A nanobody against an S-protein homolog from Linum trigynum

How does a binder grip a surface that offers little grease and plenty of polarity? This site on an S-protein homolog from Linum trigynum set a methionine and an alanine among acids, serines and loop backbone, groups that are costly to strip of water unless they find new partners.

The target sequence was: MDIVATTIWMIVATIVTGPSSLVQKVEGAIMNPTRVTVINMLTAKSDLMIHCKSKNDDLGEHVQPYQQSFAWNFRPNFWQTTLFFCSFAWQGSGDSHSFDIYVQRRDQSRCVDCRWAITENGPCLYTWRSSDYDVCYPFKN

The starting nanobody was: QVQLQESGGGLVQAGGSLRLSCAASGSISSFDFVGWYRQAPGKQREFVAISSRTSALYAGSVKGRFTISRDNAKNTVYLQMNSLEPEDTAVYYCNVLIDSENYWGQGTQVTVSA

Co-folded model of the target and the binder:
Amino acid sequence: MDIVATTIWMIVATIVTGPSSLVQKVEGAIMNPTRVTVINMLTAKSDLMIHCKSKNDDLGEHVQPYQQSFAWNFRPNFWQTTLFFCSFAWQGSGDSHSFDIYVQRRDQSRCVDCRWAITENGPCLYTWRSSDYDVCYPFKN
Amino acid sequence: QVQLQESGGGLVQAGGSLRLSCAASGSISSFDFVGWYRQAPGKQREFVAISSRTSALYAGSVKGRFTISRDNAKNTVYLQMNSLEPEDTAVYYCNVLIDSENYWGQGTQVTVSA
Repeated sequence: MDIVATTIWMIVATIVTGPSSLVQKVEGAIMNPTRVTVINMLTAKSDLMIHCKSKNDDLGEHVQPYQQSFAWNFRPNFWQTTLFFCSFAWQGSGDSHSFDIYVQRRDQSRCVDCRWAITENGPCLYTWRSSDYDVCYPFKN
Repeated sequence: QVQLQESGGGLVQAGGSLRLSCAASGSISSFDFVGWYRQAPGKQREFVAISSRTSALYAGSVKGRFTISRDNAKNTVYLQMNSLEPEDTAVYYCNVLIDSENYWGQGTQVTVSA
């Protein structure tokens, strides 16, 4: 179908969880599978070399052409310590770059479908408020 | 805590070859990305090559002539430079990413005479 169906899913999930904010919060914390997507939006249209890991999982090394993405699914842990970190490089980068692409205490309350655009100046998170990748961070290094 | 030392630079005639080495020492976990950069006099440092364990990217000017490689058992990164041209004259720097931190060597001079 089309882009409209994606918006409807978010609203339907809210309605299904019922009226109690405590129940919704507990269900969200326990049952929120999370997806992270990383999109190559380098303005020079270079290939993006990416390597993402957590403490226990190595997601492998990937080379993403311009506008292609790499994504994975996981369930944030009960202790609120889930962390994924990524390394990035591209043709013409000044060095290799790093960013903590998912930090549970930072991200669990703002996205369960976390979409990041990678630019030469850093990663930018998609927000529904703006319908754009407008929450931007510098690379960690 | 991690130190990088480049070697293998020198003077070579155009058309020749050199192999640069970059040995890491200190408290070393595994390399993530490894790379080579260069800086000619009066110019900005420029990208030459970068490698993961499985893939490599090259600057257009060196593609087909240069090959980046690594020996993880020796904690060493290499740059094989073939068909050298005078425009390849620069100080060459290695870079490694270890535990989300970049480390840089001190550089090795490569001079290509006509």

All structures and binding outcomes here were computed, and none was checked by experiment. Residues are numbered sequentially along each chain, not by an antibody scheme. A script chose the swaps, making each variant from the best design so far, the incumbent.

The first variant changed asparagine 95 to histidine in CDR3, where the asparagine grazed target Asp95 and Ser96. Predicted affinity rose sharply, and this became the incumbent. The histidine itself only brushed that loop, but binder Tyr37 gained packing on target Gly92 and a hydrogen bond to the backbone of Gly94, while some contacts elsewhere lapsed. The benefit may have come indirectly, from reseating the nanobody.

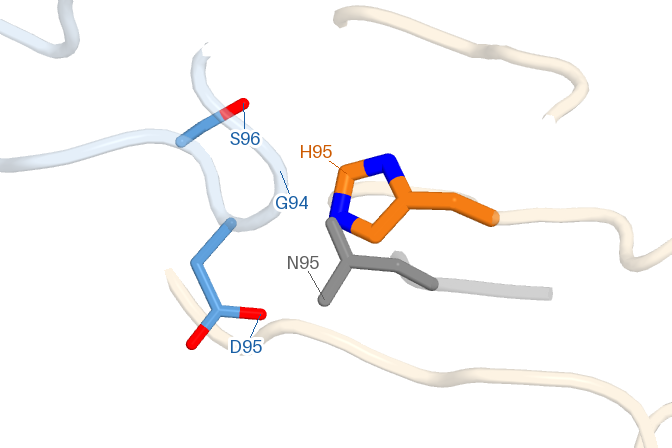
Asparagine 95 to histidine near target Gly94, Asp95 and Ser96, with the old side chain gray, the new one orange and target residues blue. Only one of the repeated predictions is pictured each time, with dashes for its possible hydrogen bonds; some don't hold up in repeat predictions, and the text doesn't count them.

Next came aspartate 32 to leucine in CDR1, with serine 52 to aspartate and tyrosine 58 to serine in CDR2. The original aspartate hydrogen-bonded to target His51, the serine lay against target Glu61, and the tyrosine skimmed target Gln91. Computed binding went down steeply, and no reliable complex emerged. Placing an acid beside Glu61 was one plausible cause.

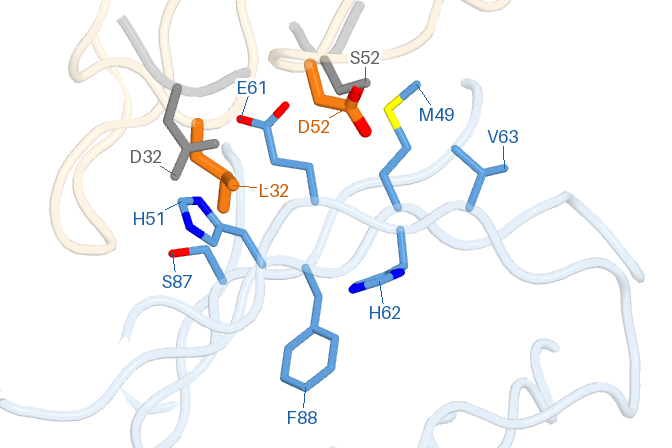
Aspartate 32 to leucine and serine 52 to aspartate, overlaid on the incumbent's pose near target His51 and Glu61.

Another variant combined aspartate 32 to tyrosine, serine 52 to tyrosine and arginine 53 to lysine. The first two faced target His51 and Glu61, and the arginine formed a salt bridge with that glutamate. Predicted affinity was far lower, with the nanobody's placement uncertain. The added rings may have crowded the target strands.

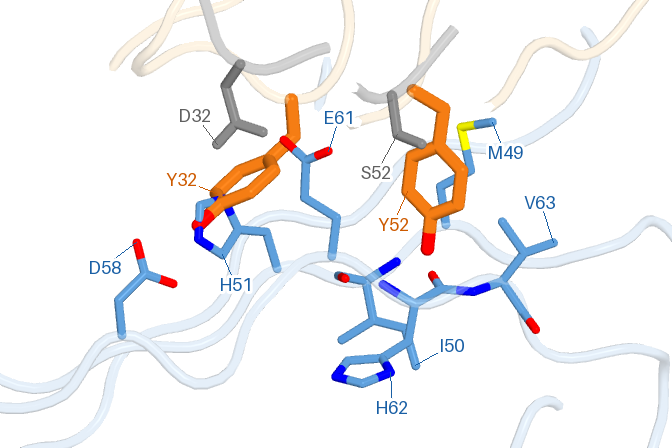
Serine 52 to tyrosine and aspartate 32 to tyrosine, overlaid on the incumbent's pose near target His51 and Glu61.

Aspartate 32 to threonine was then tried with serine 55 to histidine and isoleucine 98 to lysine. The aspartate, though bonded to target His51, sat near the like charge of Glu61. The serine grazed target Met49 and Val63, and the isoleucine had no lasting partner. The modelled interface improved, and all three swaps were kept. Binder His55 rested on target Val63, Thr32 made only faint contact, and Lys98 stayed free. Target Glu61 gained hydrogen bonds from binder Ser52 and Thr54. Charge relief and new packing could both have helped.

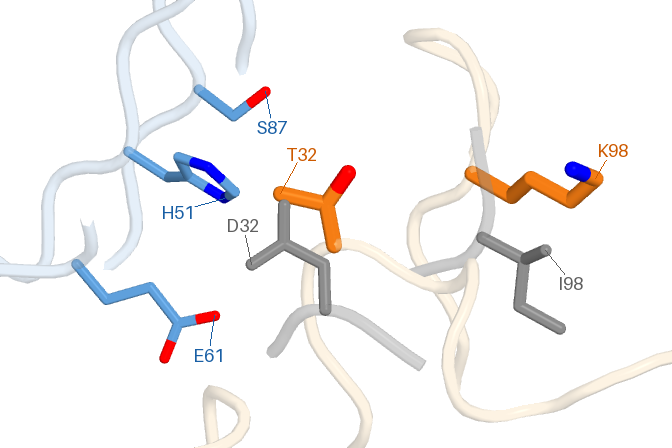
Aspartate 32 to threonine and isoleucine 98 to lysine, with target His51, Glu61 and Ser87.

The following variant changed serine 51 to glutamate, serine 52 to glycine and serine 100 to glutamine. In CDR2, Ser51 brushed target Met49, while Ser52 leaned on it and hydrogen-bonded to target Glu61. In CDR3, Ser100 bonded to target Ser98 and, through its backbone, Asn141. Computed binding went up, giving a new incumbent. Gln100 kept the backbone bond, lay against Ser98 and hydrogen-bonded to target Lys140. Binder Glu51 and Gly52 touched little, His55 gained a backbone bond to target Glu61, and binder Arg53 lost its salt bridge. Glutamine's reach or glycine's flexibility might explain the gain.

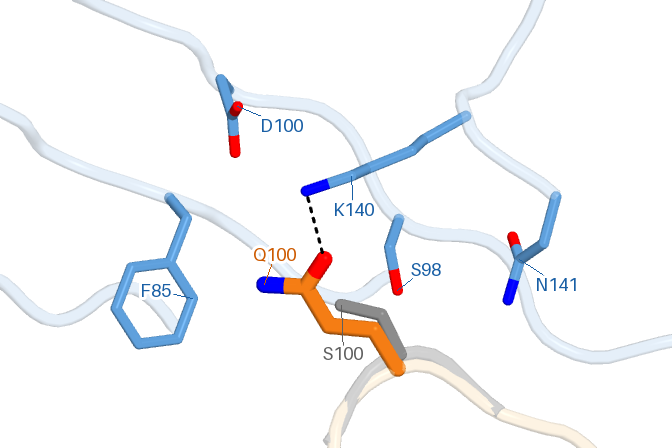
Serine 100 to glutamine, with target Ser98, Lys140 and Asn141.

Leucine 57 to asparagine altered a CDR2 residue nestled against target Asp47, Met49, Trp90 and Gln91. Predicted binding was greatly reduced, and the model found no convincing arrangement. Asparagine is close to leucine in size but polar, which suggested that this spot needed a nonpolar side chain.

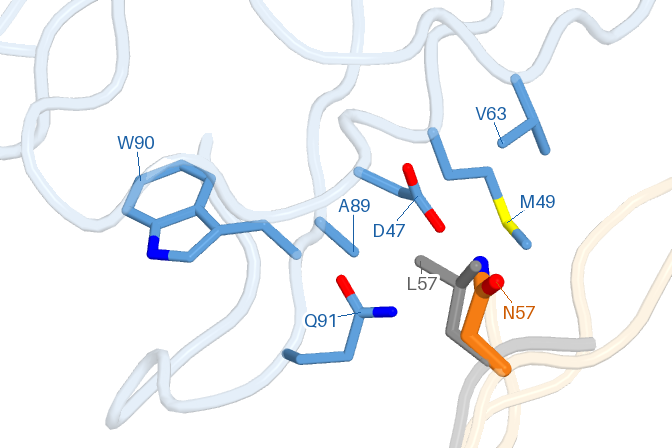
Leucine 57 to asparagine, overlaid on the incumbent's pose near target Met49 and Trp90.

Isoleucine 50 to leucine came with threonine 54 to aspartate and asparagine 102 to isoleucine. The old residues respectively touched target Ala89, hydrogen-bonded to Glu61, and bonded to the backbone of Ser96. Predicted affinity fell sharply, leaving no trustworthy structure. Repulsion from Glu61 and loss of the asparagine's bond were both reasonable suspects.

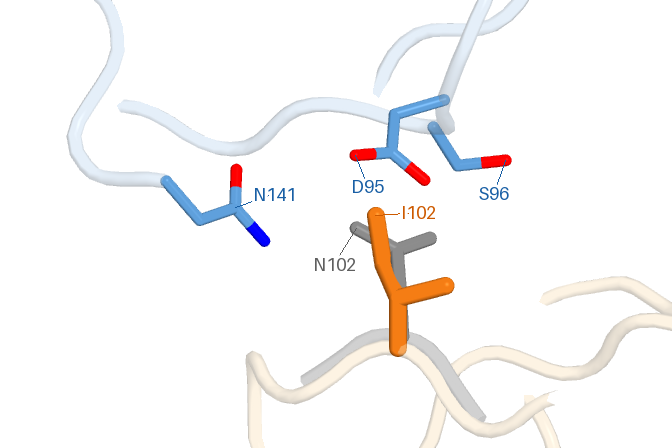
Asparagine 102 to isoleucine, overlaid on the incumbent's pose near target Asp95 and Ser96.

Then came isoleucine 50 to valine, tyrosine 58 to phenylalanine and glutamine 100 to tyrosine, at positions facing target Ala89, Gln91 and Lys140 respectively. Predicted binding was essentially unchanged, so the incumbent stayed. Valine and phenylalanine preserved their predecessors' contacts. Binder Tyr100 gave up the hydrogen bond to target Lys140 but lay against Phe85, Ser98 and Lys140, perhaps an even trade.

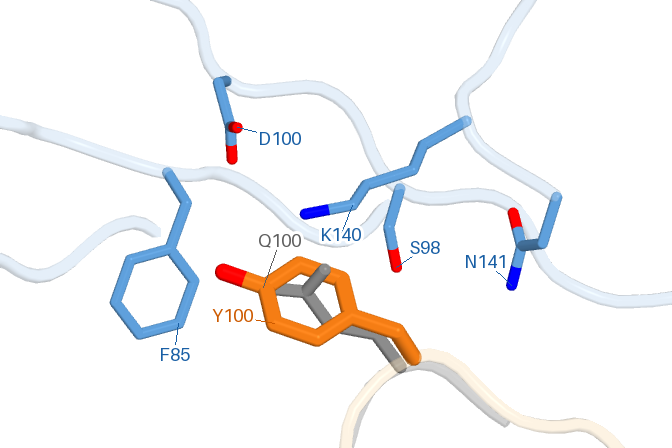
Glutamine 100 to tyrosine, with target Phe85, Ser98 and Lys140.

The next variant joined phenylalanine 33 to serine with leucine 57 to glutamine and tyrosine 58 to glycine. The CDR1 phenylalanine covered target Met49, Ser87, Phe88, Ala89 and Ser96. The leucine also met Met49, and the tyrosine skimmed target Gln91. The modelled interface deteriorated badly, with no dependable placement, probably because so much nonpolar cover around Met49 was removed.

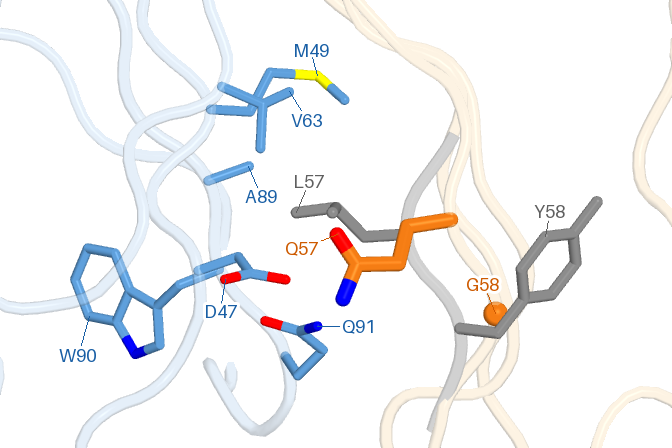
Leucine 57 to glutamine and tyrosine 58 to glycine, overlaid on the incumbent's pose near target Met49 and Gln91.

Glycine 52 to lysine, arginine 53 to tryptophan and glutamine 100 to leucine followed. The glycine lay beside target Met49 and Glu61, the arginine's backbone bonded to Glu61, and the glutamine reached target Lys140. Computed binding went far down, and the complex was left unresolved. Added bulk in CDR2 may have disturbed its fit along the target strand, though no swap was isolated.

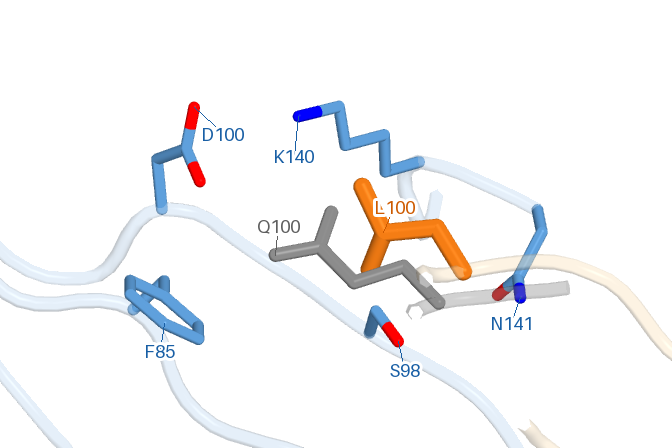
Glutamine 100 to leucine, overlaid on the incumbent's pose near target Ser98 and Lys140.

Phenylalanine 33 to leucine, on its own, replaced the ring spanning target Met49 and the strand from Ser87 to Ala89. Predicted affinity was much lower, and no clear binding mode remained. Hydrophobicity alone was apparently insufficient, and the broad, flat shape probably mattered.

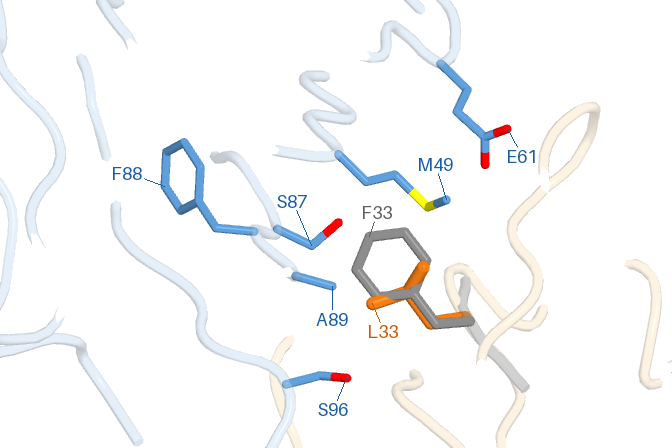
Phenylalanine 33 to leucine, with target Met49, Ser87, Phe88 and Ala89.

Arginine 53 to leucine changed a residue that sat near the like charge of target Lys53 and bonded through its backbone to Glu61. Computed binding held about level, and the swap was not adopted. Leucine retained the backbone bond and settled against target His51, suggesting that the main chain mattered more here than the charge.

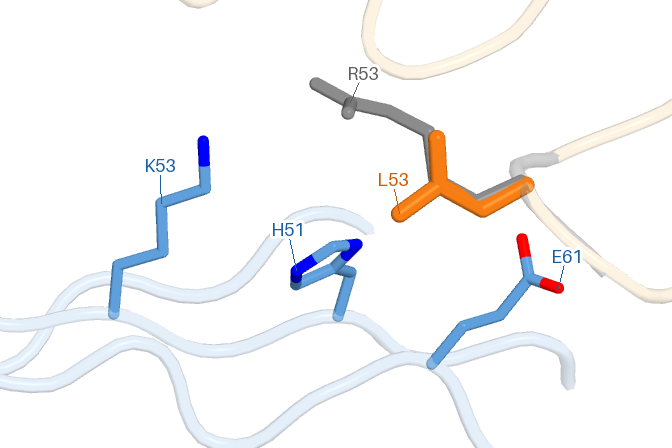
Arginine 53 to leucine, with target His51, Lys53 and Glu61.

Phenylalanine 33 to leucine returned alongside alanine 56 to phenylalanine and leucine 57 to serine. All three original residues touched target Met49, the alanine only lightly. Predicted binding was severely reduced, without a credible structure. That matched the earlier single swaps at positions 33 and 57 and revealed little about position 56.

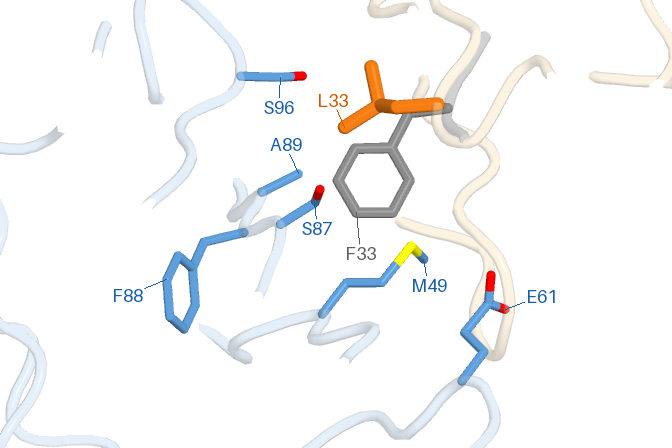
Phenylalanine 33 to leucine, overlaid on the incumbent's pose near target Met49 and Ala89.

Another variant carried phenylalanine 33 to tyrosine, histidine 55 to asparagine and glutamine 100 to glycine. The phenylalanine covered the target's Met49 patch, the histidine lay on its Glu61 and Val63, and the glutamine met its Ser98 and Lys140. Predicted affinity fell. The tyrosine kept most of the ring's packing and added hydrogen bonds to the backbone of target Met49 and Ser87. The asparagine still bonded to Glu61 but lost its packing there, and the glycine kept only the backbone bond to target Asn141. Those losses, or the cost of burying a hydroxyl, may have outweighed the new bonds.

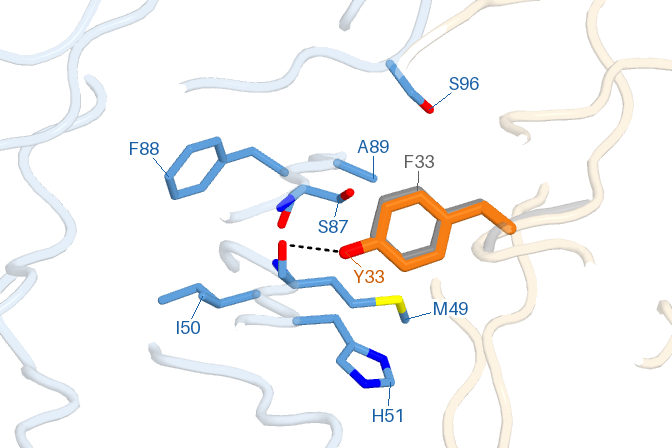
Phenylalanine 33 to tyrosine, with target Met49, Ser87, Phe88 and Ala89.

Asparagine 102 to serine altered a CDR3 residue that lay against target Asp95 and Ser96 and bonded to the latter's backbone. The modelled interface deteriorated markedly. Serine hydrogen-bonded to Asp95 but lost the original contacts, and binder Leu97 no longer pressed on target Ser96. The shorter side chain seemingly could not secure this loop, despite bonds gained elsewhere.

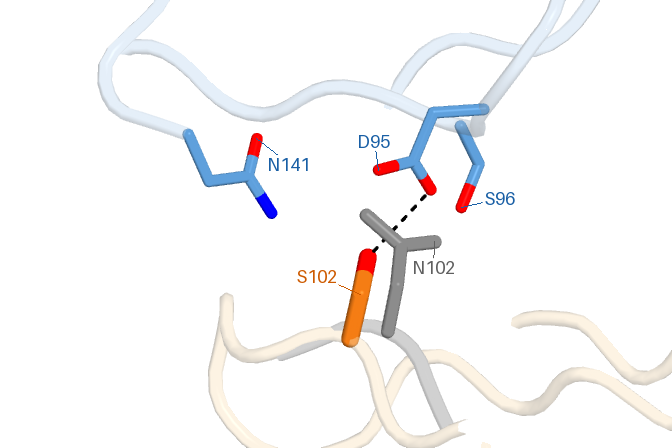
Asparagine 102 to serine, with target Asp95, Ser96 and Asn141.

Glycine 52 to lysine was also combined with leucine 57 to histidine and tyrosine 58 to histidine. The glycine grazed target Glu61, the leucine sat against target Met49 and Trp90, and the tyrosine brushed target Gln91. Computed binding went down heavily, with no secure placement. Crowding at position 52 or polarity at 57 could account for it.

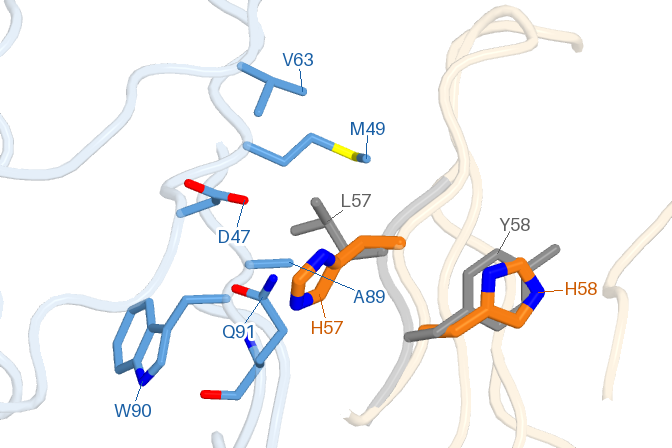
Leucine 57 to histidine and tyrosine 58 to histidine, overlaid on the incumbent's pose near target Met49, Trp90 and Gln91.

The best design overall was therefore the fifth variant, carrying Thr32, Glu51, Gly52, His55, His95, Lys98 and Gln100. Its complex was confidently modelled, and its predicted affinity was far higher than at the start.

Its sequence was: QVQLQESGGGLVQAGGSLRLSCAASGSISSFTFVGWYRQAPGKQREFVAIEGRTHALYAGSVKGRFTISRDNAKNTVYLQMNSLEPEDTAVYYCHVLKDQENYWGQGTQVTVSA

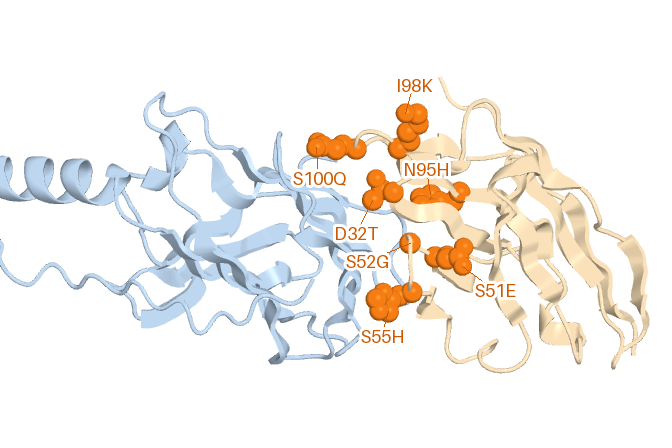
The whole final complex, with the target pale blue, the binder pale orange and side chains that differ from the start as orange spheres.

The predictions favored a nonpolar center around target Met49, with a phenylalanine ring at binder position 33 and a leucine at 57. Beside it, binder Ile50 covered target Ala89, while framework Tyr37 and Phe47 held the target loop from Trp90 to Gly94. Histidine was strongly preferred to asparagine at binder position 95, despite its light contact.

Around that center, they favored well-placed, uncharged hydrogen bonding. The backbone of binder residues 53 to 55, with the Thr54 and His55 side chains, engaged target Glu61, and binder Asn102 reached the backbone of target Ser96. Binder positions 53 and 100 allowed more freedom, accepting leucine and tyrosine respectively. The predictions argued against removing the ring at 33, making 57 polar or shortening 102. Less certainly, since those swaps came in groups, they also discouraged bulk at 52 and acids facing target Glu61.